The target was an NTP pyrophosphohydrolase MazG-like domain-containing protein from Bacillota.

Target sequence: MKGRIKVNLQHIQELVESFTKSKGMNSDVNVRVIDLASEVGELSKEVLKGTNYGNKDFKKTEQWDSEIGDVLFSLICLANESNTSLEDCLKQVLNKYKERFASSGNMGSGK

Starting minibinder sequence: GRELSAEELRERLESAKRLLERFGNPIAANFFEDVIEDVDEFSRSDDPDAKRKVRALHRAFGSLAEFFIAFLRRLLQ

Predicted starting complex, target first:
Amino acid sequence: MKGRIKVNLQHIQELVESFTKSKGMNSDVNVRVIDLASEVGELSKEVLKGTNYGNKDFKKTEQWDSEIGDVLFSLICLANESNTSLEDCLKQVLNKYKERFASSGNMGSGK
Amino acid sequence: GRELSAEELRERLESAKRLLERFGNPIAANFFEDVIEDVDEFSRSDDPDAKRKVRALHRAFGSLAEFFIAFLRRLLQ
């Protein structure tokens, strides 16, 4: 298998899918959205801790990397349960933003 | 303009928590319980920053609670 040629978002989605299947962690899209939203809440609490509730410039907490990982894992699980390519989604969003800020007809009229 | 009270924030967090419990997601419900405990602690505290901290919690989690309330009501109909 040649999976180490290039690590990309599709490969990461496949790794997470294999992990969740092997652990019986399947769920529906509604559960995944709820999990994602709660993990964003947990991450936001680390921002509050890292800024002393807005009083200081941000510093990473001990749990920061773990909470970032939880958000990413939850998003990947949601994408997998909905058969969504994260790479394709990101490309489309980047093109949308490029067209919004385009200064000439080529980028703005790119259809 | 009027600021939302700690009691109003607490009520929204409680509503989101109870809907998550009905939906059967106790882990997500525990997140809102933890925020409620922080609101209660700061509201009772002699901490001179208590009101500022409650406002920070409101800014961080008020809209999230409203999202859960709106989303879960549709799923639980």

All structures and binding outcomes described here were predicted by computer, and none was measured.

## Candidate 1: F68→L

The substitution F68→L, in the binder's third helix, was predicted to diminish binding. F68 had rested against target I34 and A37, and with leucine in its place the binder could not be positioned reliably. The smaller side chain probably covered this nonpolar patch less fully than the aromatic ring. The starting sequence remained the working design.

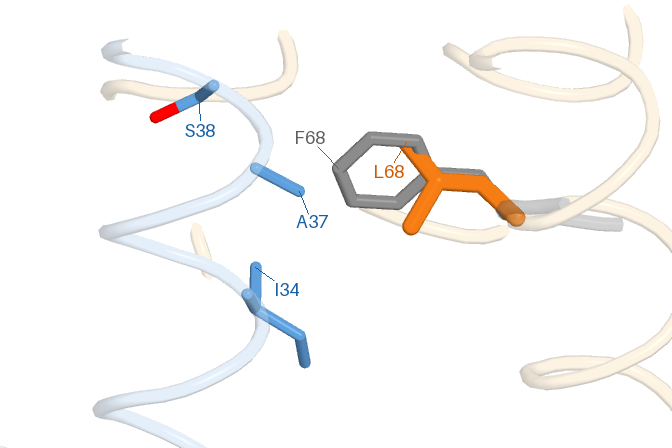
F68→L near target I34, A37 and S38, overlaid on the earlier design's pose, with the old side chain gray, the new one orange and target residues blue. The close-ups each come from a single predicted structure, whose polar contacts are dashed; the text follows the consensus of the predictions, so the two can differ.

## Candidate 2: A60→L

Computed binding held steady with A60→L. Alanine, in the third helix, had only grazed target L48, whereas leucine lay against both S44 and L48. There was evidently room for a larger side chain, but filling it brought no clear benefit, and the substitution was set aside.

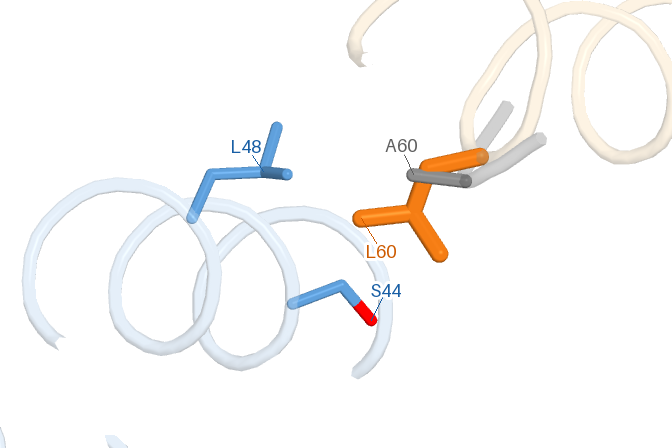
A60→L beside target S44 and L48.

## Candidate 3: H58→D

H58→D left predicted binding essentially unchanged. Neither side chain made lasting contact with the target from this third-helix position, which may explain why a negative charge was tolerated. Binder R52 gained a contact with target Y53, to no apparent advantage. H58 was retained.

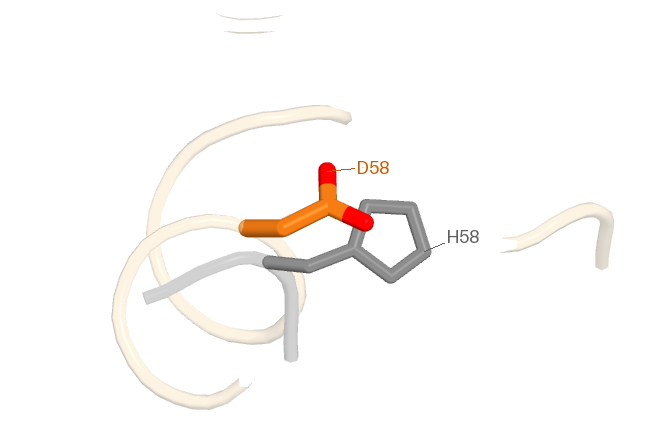
H58→D, with no target residue near enough to be drawn.

## Candidate 4: L64→E

With L64→E, computed binding went down. The third-helix leucine had lain just within reach of target A37 and G41, and the glutamate candidate had no dependable bound arrangement. Those small target residues offer no countercharge, so burying a carboxylate beside them would probably cost hydration with little in return. L64 stayed.

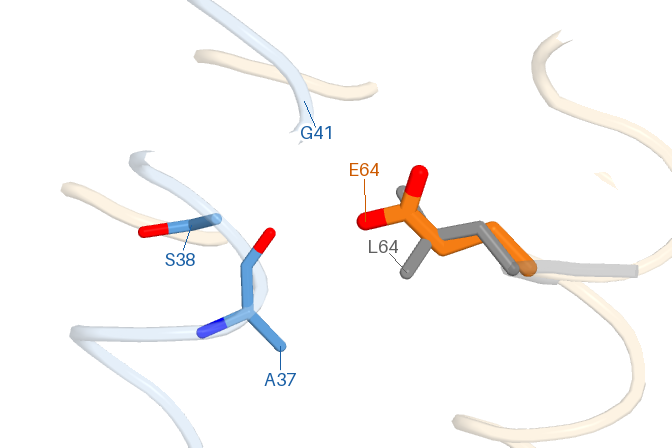
L64→E near target A37, S38 and G41.

## Candidate 5: N25→W and R52→H

Together, N25→W and R52→H were predicted to diminish binding. N25, in the loop after the binder's first helix, had formed a hydrogen bond with target D35. R52, in the third helix, had hydrogen-bonded to the backbone of target N52 and Y53 and leaned against N55. The candidate's placement on the target was uncertain. Bulky tryptophan or shorter histidine could have disrupted these polar interactions, but their effects could not be separated. Neither was kept.

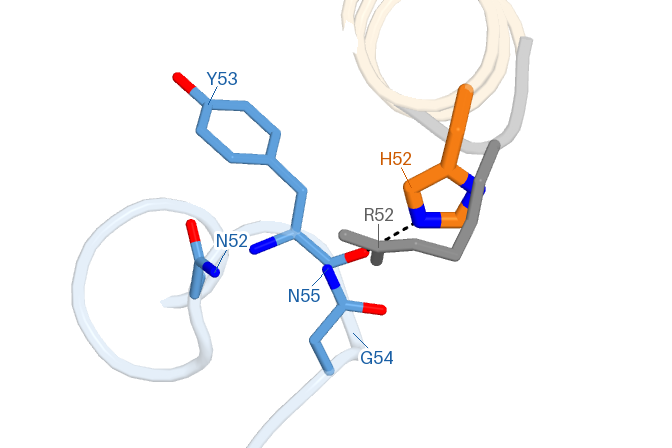
R52→H beside target N52, Y53, G54 and N55.

## Candidate 6: F67→L

F67→L made little difference to computed binding. The third-helix phenylalanine had brushed target V33 and A37, while leucine made no persistent contact; binder R52 again picked up a contact with target Y53. The ring seemed to contribute little at this stage, and the working design stayed as it was.

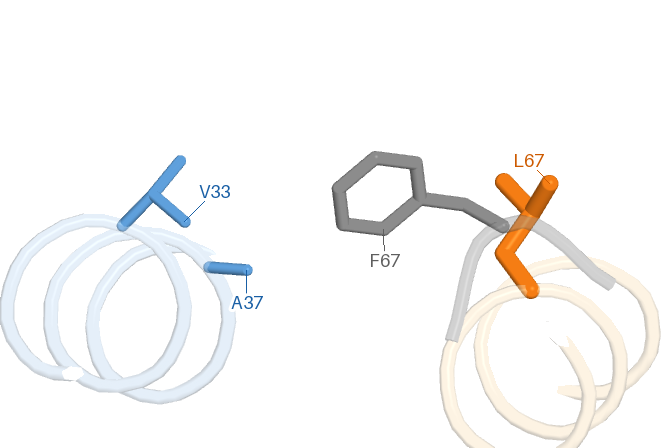
F67→L near target V33 and A37.

## Candidate 7: R52→S and F61→L

Predicted binding was about the same after R52→S and F61→L, both in the third helix. Serine gave up arginine's hold on the target loop. F61 had spanned target G41, S44, K45 and L48, but leucine reached only G41. Meanwhile, binder L57, L64 and F68 gained contacts with target L48, A37 and S38, respectively, perhaps offsetting the losses. The pair was not adopted, but it suggested that R52 was dispensable.

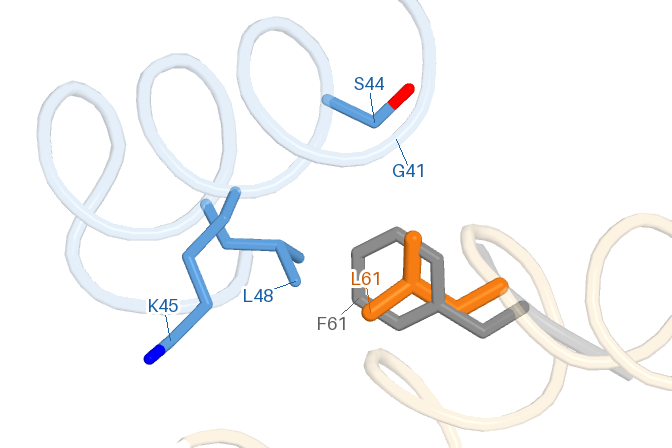
F61→L near target G41, S44, K45 and L48.

## Candidate 8: D34→M

The second-helix substitution D34→M had no appreciable effect on computed binding. Methionine, like aspartate, only skimmed target K45. Exchanging a charged side chain for a nonpolar one probably mattered little because neither engaged the lysine closely. The binder kept D34.

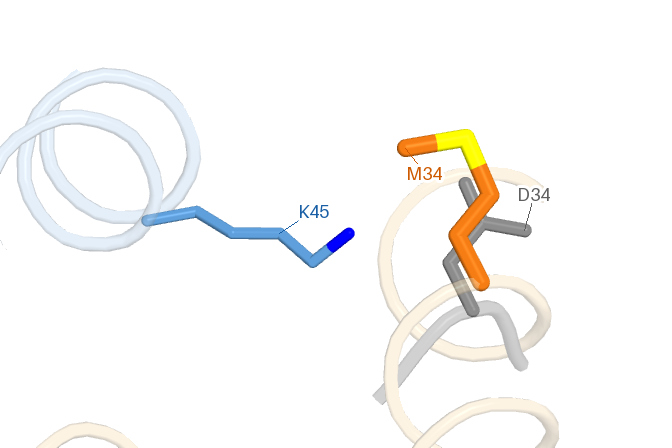
Binder D34→M near target K45.

## Candidate 9: A60→F

A60→F was predicted neither to boost nor to diminish binding. The ring extended to target S44, V47 and L48, well beyond alanine's light touch on L48, and binder F68 gained contact with target S38. As with leucine at this position, covering more surface did not make a better design, so alanine remained.

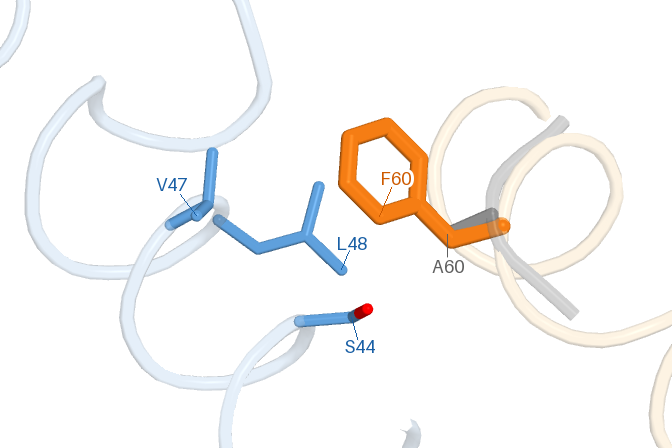
A60→F beside target S44, V47 and L48.

## Candidate 10: R52→Q

Computed binding stayed level with R52→Q. Glutamine preserved the hydrogen bond to the backbone of target Y53 but lost arginine's contacts with target N52 and N55, while binder F68 reached target S38. This reinforced the inference that the target loop did not require a positive charge here. The substitution was not carried forward.

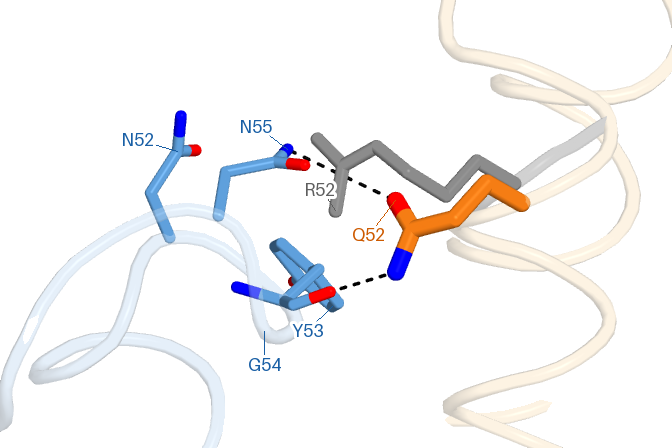
Binder R52→Q beside target N52, Y53, G54 and N55.

## Candidate 11: I27→K

I27→K was predicted to boost binding. Isoleucine, in the binder's second helix, had made no sustained contact with the target, whereas lysine formed a salt bridge with target E39. Binder F68 also met target S38, but that had happened before without benefit. The likelier explanation was the long, positively charged side chain reaching a previously unused acidic site. This candidate became the working design.

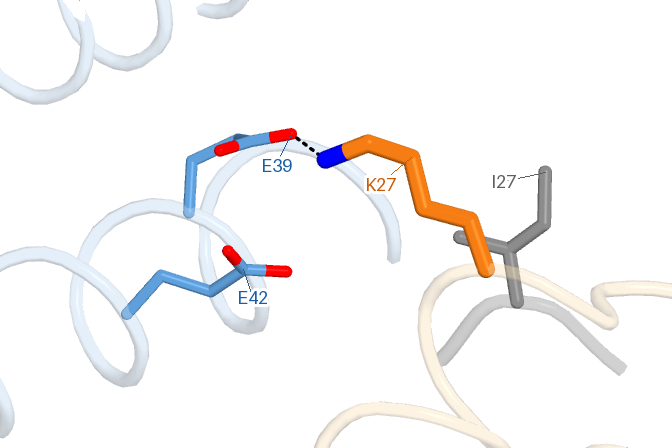
I27→K near target E39 and E42.

## Candidate 12: F32→L

Computed binding went up when F32→L was added. Neither residue at this second-helix position was in regular contact with the target, so direct interactions did not explain the result. Binder L64 now settled against target A37, possibly reflecting an adjustment among the binder's helices. The working design now carried K27 and L32.

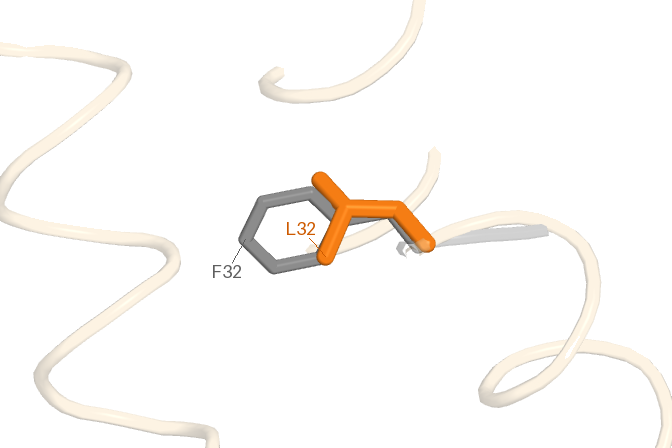
F32→L, with no target residue near enough to be drawn.

## Candidate 13: A56→V and F67→M

Combining A56→V and F67→M in the third helix sent computed binding down. Valine kept alanine's contact with target Y53 and added L48. Methionine only grazed target A37, against which F67 rested in the working design.

Elsewhere, binder R52 gained contact with target Y53 but lost N55, binder A60 left target L48, and K27 lost a salt bridge it had been making with target E42. These scattered changes suggested a shift in how the binder sat, though neither substitution could be singled out. Both were discarded.

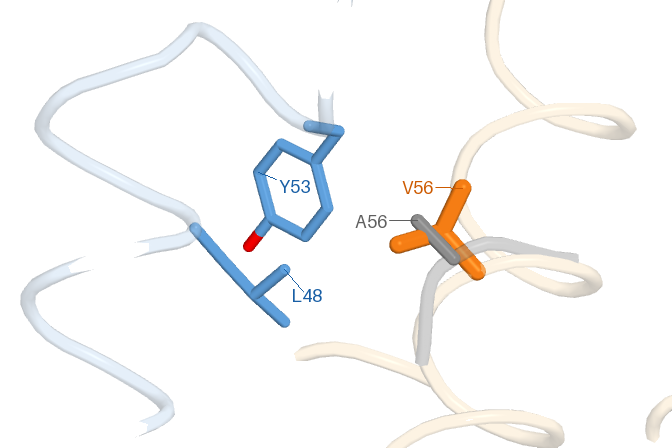
A56→V beside target L48 and Y53.

## Candidate 14: F23→Y and F67→I

F23→Y with F67→I was predicted to diminish binding sharply. In the first helix, tyrosine lay against target V31 and I34 just as phenylalanine had, while isoleucine at binder position 67 lost touch with target A37. The added hydroxyl may have suited the nonpolar patch poorly, or the β-branched isoleucine may have disturbed the third helix. The contacts alone did not account for so large a drop, and the pair was rejected.

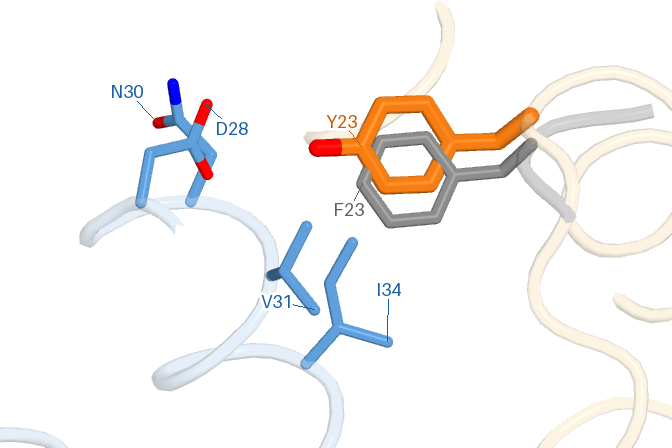
F23→Y near target D28, N30, V31 and I34.

## Candidate 15: F71→L

Computed binding fell with F71→L. The third-helix phenylalanine had covered target V33 and I34, but leucine reached only I34. As at binder position 68, a broad ring appeared to fit this hydrophobic surface better than a smaller aliphatic side chain. F71 was retained.

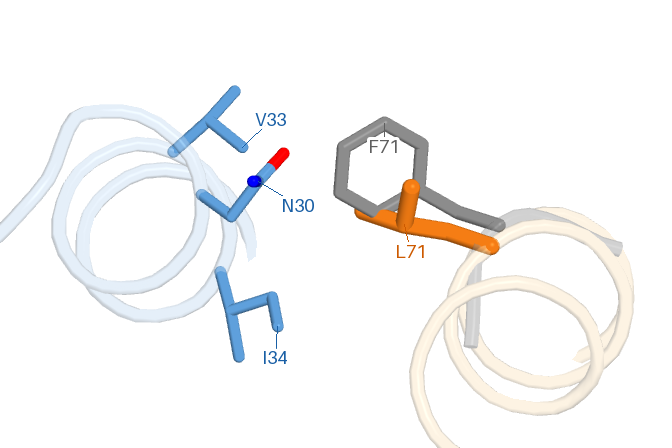
F71→L near target N30, V33 and I34.

## Candidate 16: S15→E and F61→Y

The pair S15→E and F61→Y was predicted to boost binding. Position 15, in the binder's first helix, had no stable contact with the target before or after. Y61 still lay against target G41 and S44 and made new hydrogen bonds to the backbone of G41 and K45, although the ring's close contacts with K45 and L48 were lost. Binder A60 also withdrew from target L48.

Tyrosine's combination of a ring and a hydroxyl offered a plausible explanation, but neither substitution was tested alone, and E15 might have helped indirectly. Both entered the working design.

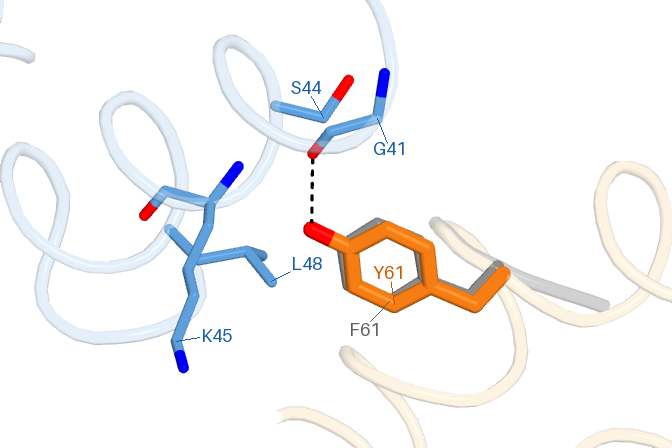
F61→Y beside target G41, S44, K45 and L48.

## Candidate 17: D34→E

D34→E left computed binding much as it was. The longer glutamate formed a salt bridge with target K45, which aspartate had only approached. Binder D38 already paired with that lysine, so another acidic partner may have had little to add. The substitution was not kept.

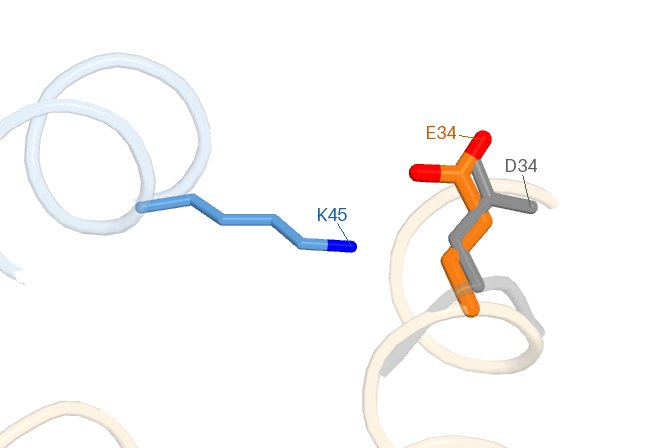
Binder D34→E beside target K45.

## What the target favored

The best design was candidate 16, carrying S15→E, I27→K, F32→L and F61→Y. Its computed binding was far above that of the starting design, and its interface was predicted with confidence.

Final sequence: GRELSAEELRERLEEAKRLLERFGNPKAANFLEDVIEDVDEFSRSDDPDAKRKVRALHRAYGSLAEFFIAFLRRLLQ

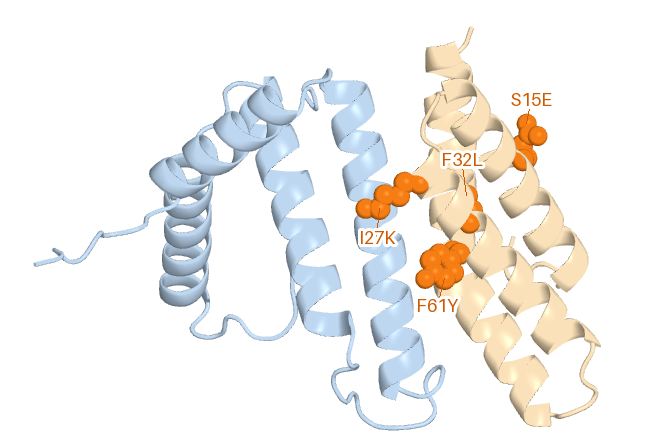
The whole final complex, with the target pale blue, the binder pale orange and side chains that differ from the start shown as orange spheres.

The predictions favored broad nonpolar coverage of the target's helical surface around V31, V33, I34 and A37. Binder F23, L64, F67, F68, F71 and L72 supplied it, with L75 beside target N30. The case was clearest for phenylalanine at 68 and 71 and an uncharged, hydrophobic residue at 64.

Farther along, the predictions favored lysine at binder position 27, facing target E39. Tyrosine at 61, bonding to the target backbone, and the noncontacting E15 were supported as a pair, while L32 helped without touching the target. Binder N25 and D38 paired with target D35 and K45, F31 lay across target G41, E42 and K45, and binder F42, K53, A56 and L57 surrounded target Y53. None of these contacts was tested in isolation.

Extra bulk at binder position 60 or another salt bridge from 34 brought no predicted gain, and R52 appeared replaceable. The changes to avoid, according to the predictions, were shrinking F68 or F71 to leucine, placing glutamate at 64, and the pairs N25→W with R52→H, A56→V with F67→M and, above all, F23→Y with F67→I.